# Substitutions in a nanobody against acyl carrier protein

The target is acyl carrier protein: MIDRIRTLLSGHPMIPLDFSALSDDANLYDAGLTSFASVQMMLALEEEFDIEFPEAMLTRRTFASLANIADAVTQITRKAA

The starting nanobody, numbered sequentially along its chain: QVQLQESGGGLVQAGGSLRLSCAASGSTSLITFMGWYRQAPGKQRELVAVIDSAGTKYADSVKGRFTISRDNAKNTVYLQMDSLRPEDTAVYYCNAAIVGETIYLYWGQGTQVTVSS

Modelled complex:
């Protein structure tokens, strides 16, 4: 899951982080993730995995690391099944 | 809460121009950024342009042809579309985001832009 997310986000033109250089637990906001880029990241994840983030997950913490993102996506895809 | 009202869409010949407007109302002082997306039939919605306090960003497909601007007094964002091409045909959606501990996204109803050859 994390590797797929890392690949997806590394190719995104509007998310200017080097995800290949970041650990799974690295805080993305400390690495320079902007408010705009966090929204672009959320929309890209919804498109890739064909999901909608529930309102309770639309928080700064959910998008704070690749590990947090992977946990959220995994929870959503399990419940949708 | 934020409400968005788009206007300015229509039919135009290739090479022509249109100006879209998006008036924001409600909790407008909390808005982190505003922008424009578009969705052509059978395609996924794509970012066109965004504006915030730091500046503007554009999709590569529209750079040099489209300009986003903001009138803070009117809480209105504009998209000037020049040198229009048939591939610019889509429904254009205004977007506003409030990004704090919680992320709130607001969308307009969409305005159709049709570019004929």
């Amino acid at each position: 899951m994390i590797d797929r997310i890392r690949t997806l986000l590394s190719g995104h033109p509007m998310i200017p982080l080097d995800f290949s250089a970041l650990s799974d637990d690295a805080n993305l906001y400390d690495a320079g993730l902007t408010s705009f880029a966090s929204v672009q990241m959320m929309l890209a994840l919804e498109e890739e995995f064909d999901i909608e983030f529930p309102e309770a997950m639309l928080t700064r913490r959910t998008f704070a690391s690749l590990a947090n993102i992977a946990d959220a996506v995994t929870q959503i895809t399990r419940k949708a099944a | 809460q934020v409400q968005l009202q788009e206007s300015g869409g229509g039919l135009v010949q290739a090479g022509g121009s249109l100006r879209l407007s998006c008036a924001a109302s409600g909790s407008t002082s909390l808005i982190t950024f505003m922008g424009w997306y578009r969705q052509a039939p059978g395609k996924q919605r794509e970012l066109v342009a965004v504006i915030d306090s730091a500046g503007t960003k554009y999709a590569d497909s529209v750079k040099g042809r489209f300009t986003i601007s903001r009138d803070n007094a009117k809480n209105t964002v504009y998209l000037q579309m020049d040198s229009l091409r048939p591939e610019d045909t889509a429904v254009y959606y205004c977007n506003a985001a409030i990004v704090g501990e919680t992320i709130y996204l607001y969308w307009g109803q969409g305005t159709q832009v049709t570019v004929s050859s």

All structures and binding outcomes here are computer predictions, not measurements.

## The binder's loops, from target Ser35 to Phe63

The first mutant changes binder Phe33 to Ile and Val99 to Thr, and is expected to hurt binding. Phe33 rests against target Phe36 and Val39, whereas Ile33 meets Ser35 and Phe36. Thr99 adds a hydrogen bond to target Ser35, but binder Gln44 loses its bond to target Glu47. Neither substitution can be blamed alone, and the starting design remains the parent sequence.

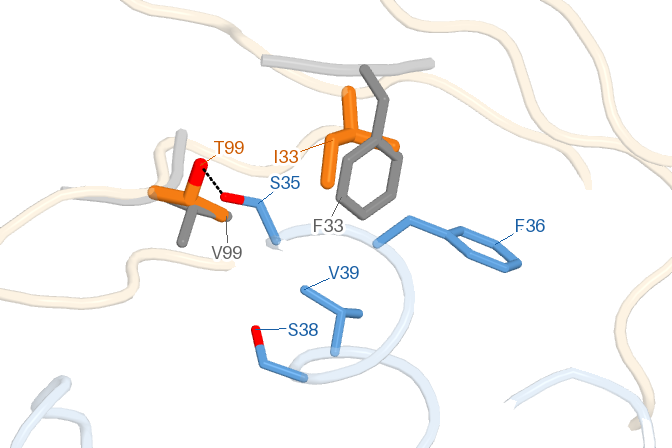
Phe33 to Ile and Val99 to Thr near target Ser35, Phe36 and Val39, with old side chains gray, new ones orange and target residues blue. Only one of the repeated predictions is pictured each time, with dashes for its possible hydrogen bonds; some don't hold up in repeat predictions, and the text doesn't count them.

Ala59 to Ile with Glu101 to Asp is expected to make little difference, and is not kept. Binder position 59 still only grazes target Met14. Position 101 retains its hydrogen bond to target Arg60, which links the backbones and so needs no particular side chain.

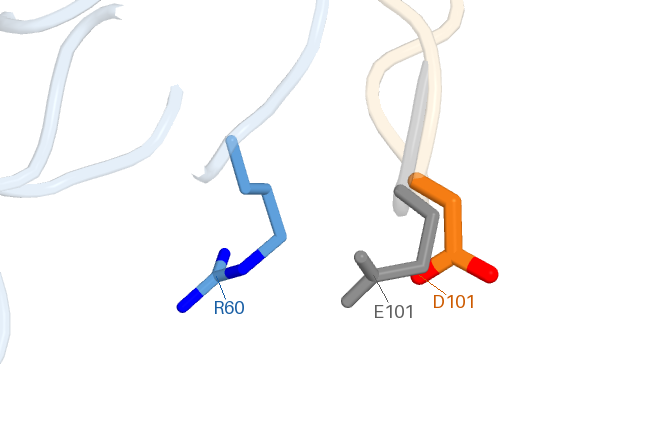
Glu101 to Asp beside target Arg60.

Val50 to His with Ile103 to Tyr is expected to help. His50 lies against target Phe36, as valine did. Tyr103 keeps isoleucine's contacts with target Leu58 and Phe63, including the backbone bond to Leu58. It also reaches target Ser38, Val39, Thr59 and Arg60, and hydrogen-bonds to Tyr29 and Ser38. Filling this space plausibly explains the gain, though His50 may contribute. Both substitutions enter the parent sequence.

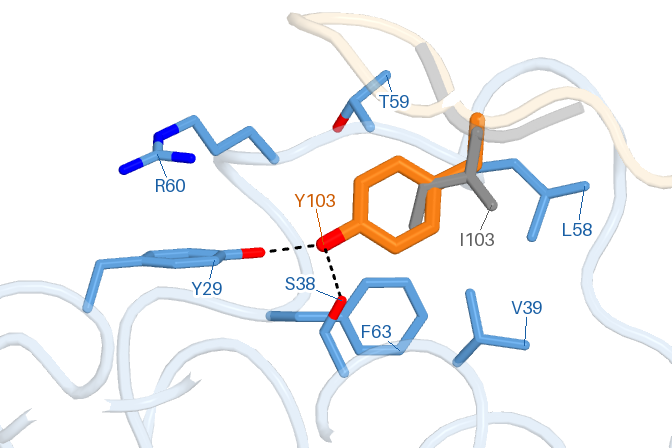
Ile103 to Tyr among target Tyr29, Ser38, Val39, Leu58 and Phe63.

## CDR3 along target Ser35 to Met42

Changing Val99 to Tyr and Thr102 to Lys is expected to hurt badly. In the parent sequence, Val99 sits against target Ser35, while Thr102 skims target Leu58 and Thr59. The mutant cannot be placed reliably on the target, so its contacts are unknown.

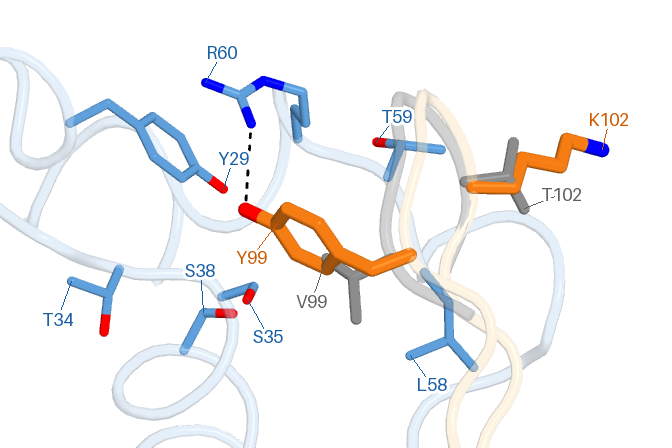
Val99 to Tyr and Thr102 to Lys, with target Ser35, Leu58 and Thr59.

On its own, Val99 to Tyr is also expected to hurt severely. Again no dependable arrangement emerges, so tyrosine is enough to cause the loss without Lys102. The space beside target Ser35 may not suit a large ring.

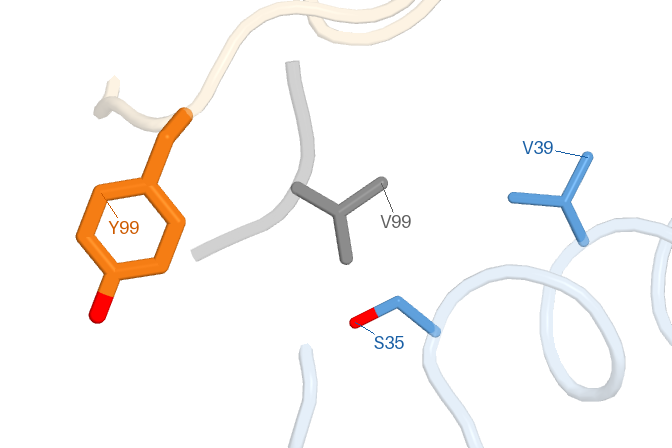
Val99 to Tyr, overlaid on the parent's pose, beside target Ser35 and Val39.

Val99 to Ile with Leu105 to Val leaves predicted binding about level. Ile99 holds target Ser35 and adds Val39, while the shorter Val105 nearly lets go of target Val39 and Met42. Binder Trp107 picks up target Leu43. Gains and losses may cancel, and the parent sequence stands.

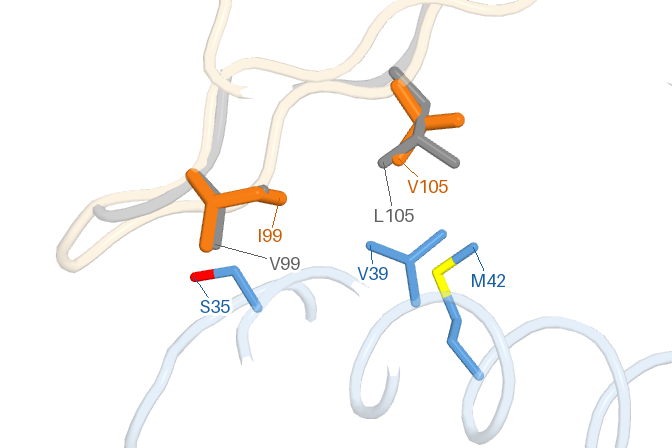
Val99 to Ile and Leu105 to Val near target Ser35, Val39 and Met42.

Gly100 to Ser with Tyr103 to Phe is expected neither to help nor to hurt, and is set aside. Ser100, like glycine, only brushes target Arg60. Phe103 gives up the hydrogen bonds to target Tyr29 and Ser38 and the contact with Val39, but keeps the remaining packing. This suggests that tyrosine's bulk matters more here than its hydroxyl.

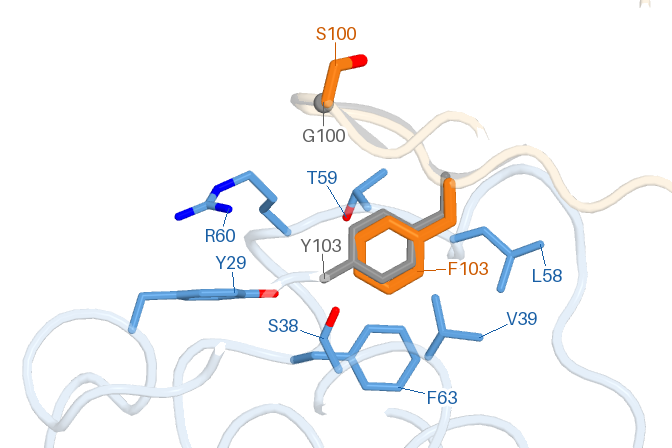
Gly100 to Ser and Tyr103 to Phe, with target Tyr29, Ser38, Arg60 and Phe63.

## CDR1 at target Phe36 and Val39

Little change is expected from Phe33 to Leu. Leucine covers the same target residues as the ring: Ser35, Phe36 and Val39. Elsewhere, binder Trp107 gains target Leu43 and binder Leu105 loses target Val39. An aromatic ring seems optional here, although the parent sequence keeps Phe33.

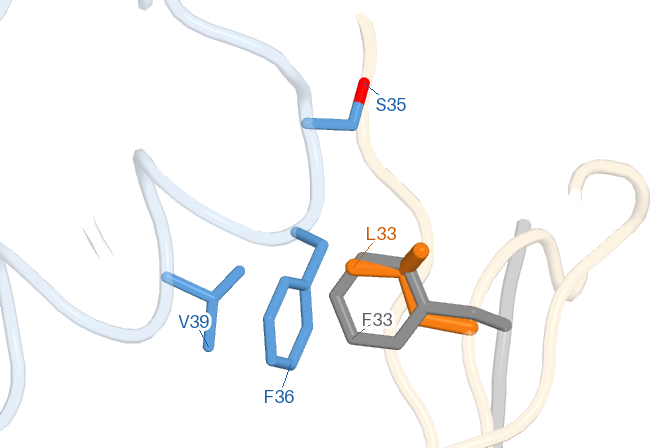
Phe33 to Leu beside target Ser35, Phe36 and Val39.

Phe33 to Ile is expected to hurt a great deal. Ile33 retains target Ser35 but loses the hydrophobic Phe36 and Val39. CDR3 contacts shift too: binder Glu101 stops packing against target Arg60, and binder Tyr103 trades target Val39 for Met42. Leucine and isoleucine are the same size, so shape is the likely cause. Isoleucine branches right next to the backbone, which may keep it from settling onto this patch.

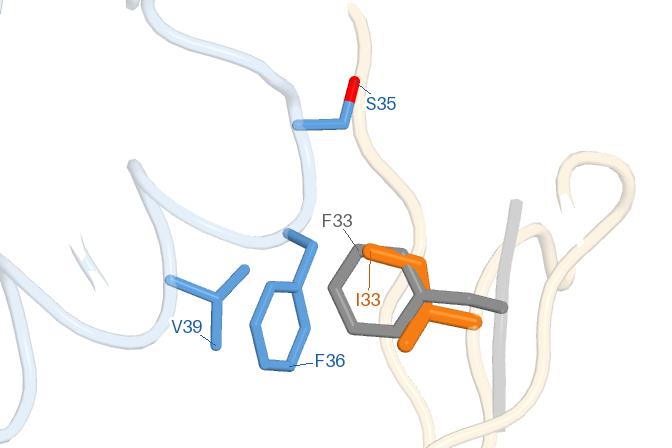
Phe33 to Ile beside target Ser35, Phe36 and Val39.

## CDR3 around target Ser38, Met42 and Leu58

Pairing Glu101 to Phe with Leu105 to Tyr is expected to hurt sharply. The parent's Glu101 lies against target Arg60, and its Leu105 against target Val39 and Met42. With the two rings in place, the model finds no trustworthy complex. Crowding or the lost negative charge could be responsible, but the effects cannot be separated.

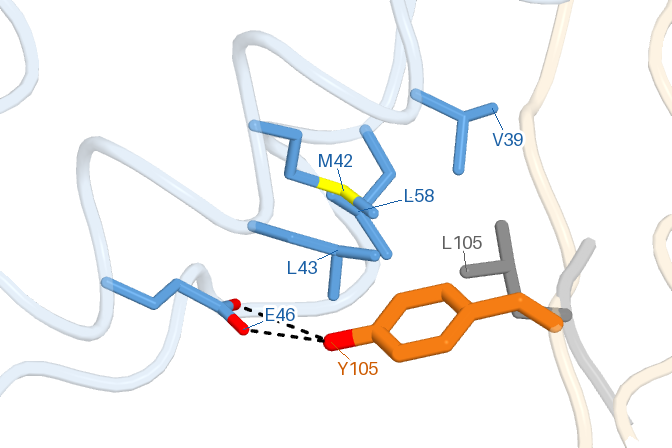
Leu105 to Tyr, with target Val39, Met42 and Leu43.

Tyr103 to Met is expected to help, and joins the parent sequence. Methionine gives up the hydrogen bonds to target Tyr29 and Ser38, along with contacts to Thr59 and Arg60. It still packs against target Ser38, Val39, Leu58 and Phe63, keeps the backbone bond to Leu58, and adds Met42. A flexible, nonpolar chain probably fits this largely hydrophobic site better than a rigid ring does.

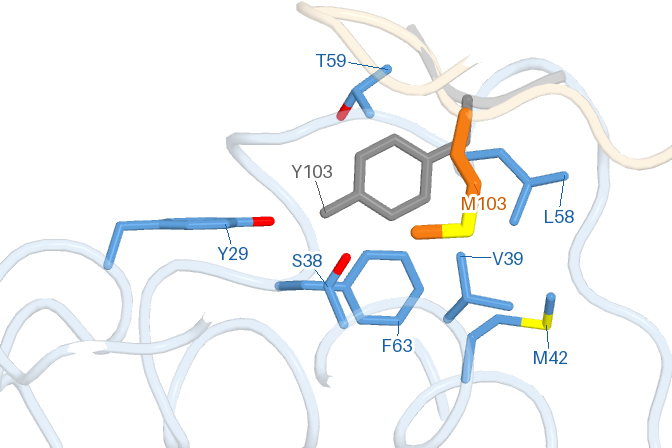
Tyr103 to Met among target Ser38, Val39, Met42, Leu58 and Phe63.

In this new background, Val99 to Tyr is again expected to hurt greatly. This time a complex can be modelled: Tyr99 touches target Ser35, as valine did, and hydrogen-bonds to target Ser38, which binder Met103 no longer contacts. The two side chains may compete for room, and the added hydrogen bond does not rescue the mutant.

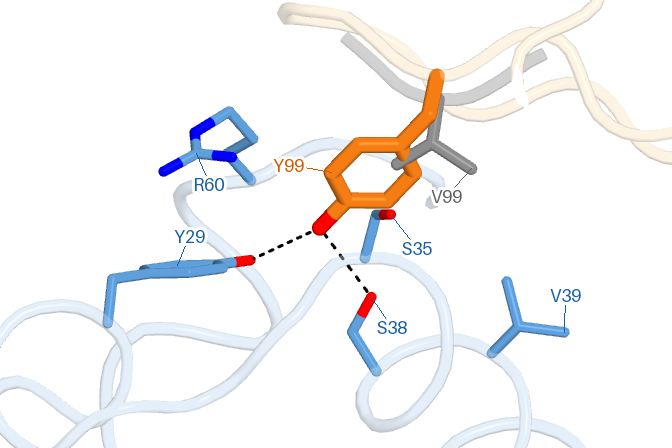
Val99 to Tyr near target Ser35, Ser38 and Val39.

Thr28 to Ile with Met103 to Ile is expected to hurt. Binder position 28 has no lasting contact with the target in either form. Ile103 keeps target Leu58 and Phe63 but loses Ser38, Val39 and Met42, making its shorter reach the likelier cause.

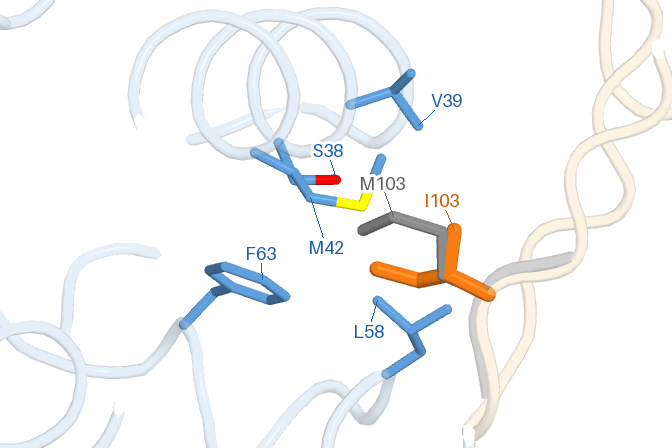
Met103 to Ile, with target Ser38, Val39, Met42, Leu58 and Phe63.

The next mutant, Val99 to Ser with Thr102 to Arg, is expected to hurt heavily. It puts a small polar group where valine met target Ser35, and a long, positive one where threonine skirted target Leu58 and Thr59. Its placement is too uncertain for contacts to explain the loss.

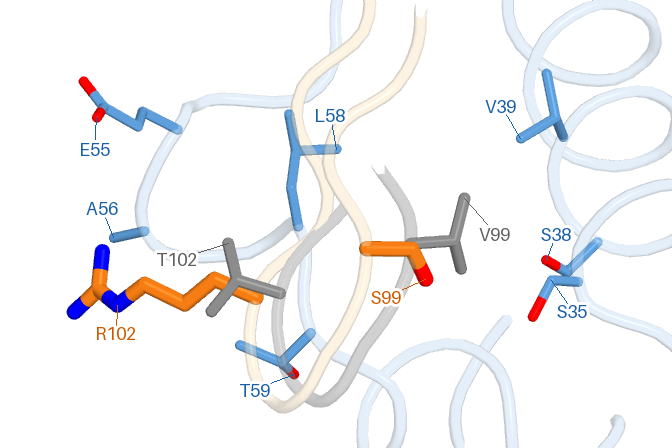
Val99 to Ser and Thr102 to Arg, with target Ser35, Glu55, Leu58 and Thr59.

Together, Phe33 to Leu and Val99 to Tyr are expected to hurt severely. Both original residues touch target Ser35, while the mutant has no reliable position on the target. Leu33 was tolerated earlier and every mutant with Tyr99 has fared badly, so suspicion falls on the tyrosine.

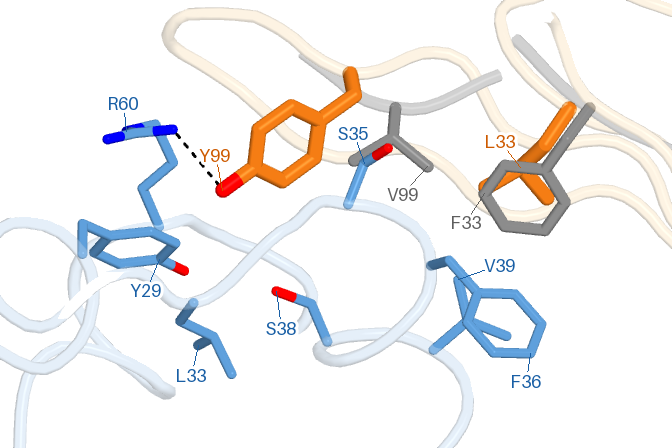
Phe33 to Leu and Val99 to Tyr, with target Ser35, Phe36, Ser38 and Val39.

## Around target Arg60, Glu55 and Met14

Glu101 to Lys is expected to hurt. The backbone bond to target Arg60 survives, but packing against that residue disappears. A reasonable reading is that negative glutamate suits the positive arginine, whereas lysine is repelled.

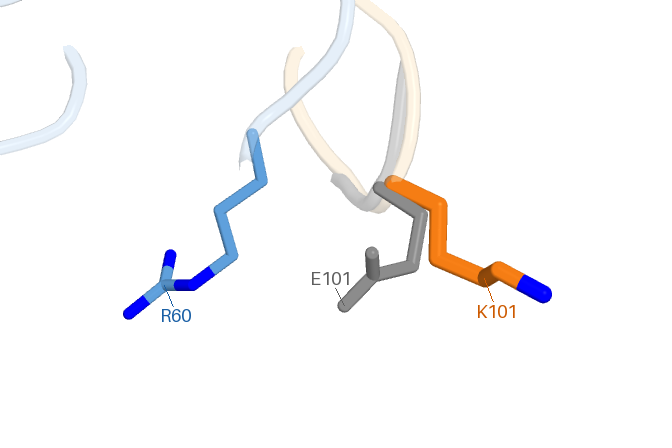
Glu101 to Lys beside target Arg60.

Ala59 to Pro with Thr102 to Lys is expected to help, and both are carried forward. Pro59, in CDR2, settles against target Met14, which alanine hardly reached, and may also stiffen the backbone. Lys102 stays in light contact with target Leu58 and Thr59 and now brushes Glu55, where opposite charges could attract. Either substitution, or both, may provide the gain.

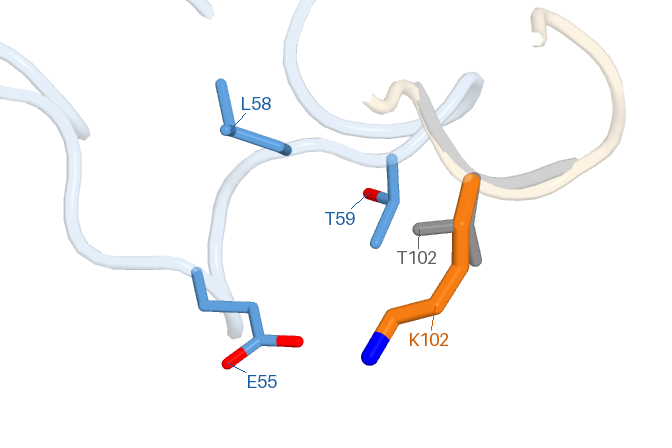
Thr102 to Lys near target Glu55, Leu58 and Thr59.

Changing Pro59 to Leu and Glu101 to Asp is expected to hurt. Leu59 loses proline's contact with target Met14. The shorter Asp101 keeps its charge and the backbone bond to target Arg60, but no longer packs against it. Both losses could matter, and neither substitution is kept.

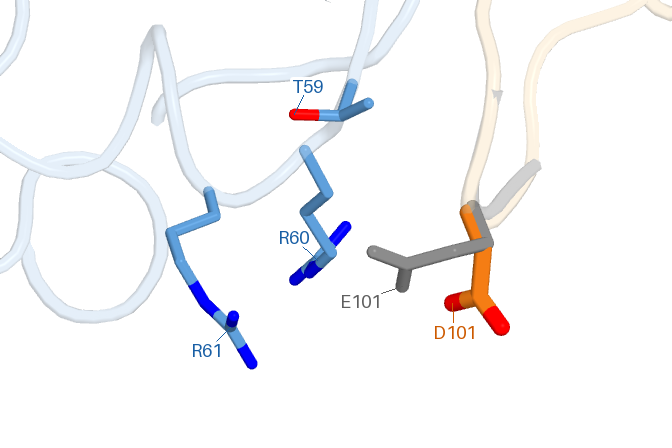
Glu101 to Asp near target Thr59, Arg60 and Arg61.

## The whole interface

The best design carries Val50 to His, Ala59 to Pro, Thr102 to Lys and Ile103 to Met. It is predicted to bind far better than the starting nanobody, with a confidently modelled interface.

Its sequence is: QVQLQESGGGLVQAGGSLRLSCAASGSTSLITFMGWYRQAPGKQRELVAHIDSAGTKYPDSVKGRFTISRDNAKNTVYLQMDSLRPEDTAVYYCNAAIVGEKMYLYWGQGTQVTVSS

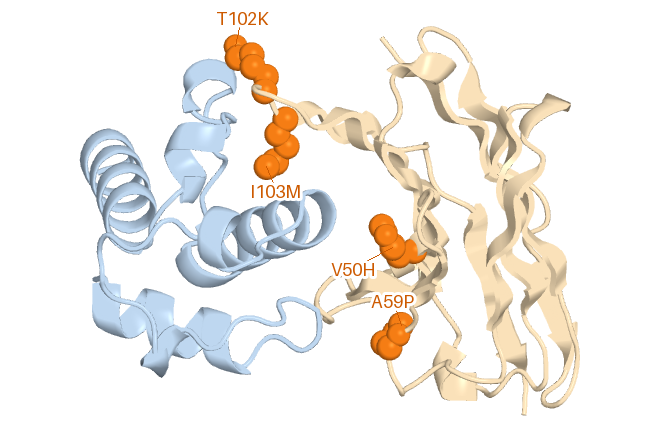
The final complex, with the target pale blue, the binder pale orange and side chains that differ from the start as orange spheres.

The predictions favor well-fitted hydrophobic side chains over extra hydrogen bonds. Binder position 103 does best with methionine, which spans target Val39, Met42, Leu58 and Phe63 while its backbone bonds to Leu58. Binder position 33 suits phenylalanine or leucine against target Phe36 and Val39. Position 99 suits a compact, nonpolar valine, or perhaps isoleucine, and position 101 favors glutamate beside target Arg60.

His50, Pro59 and Lys102 belong to the favored binder, though none was tested alone. Binder Leu105 covers target Val39 and Met42. The framework contributes in the model too, with Tyr37 and Gln44 hydrogen-bonding to target Gln40 and Glu47, and binder Leu47 and Trp107 adding hydrophobic contact.

The predictions argue against tyrosine at binder position 99, isoleucine at 33 and lysine at 101, and, less directly, against a side chain at 103 too short to fill its site.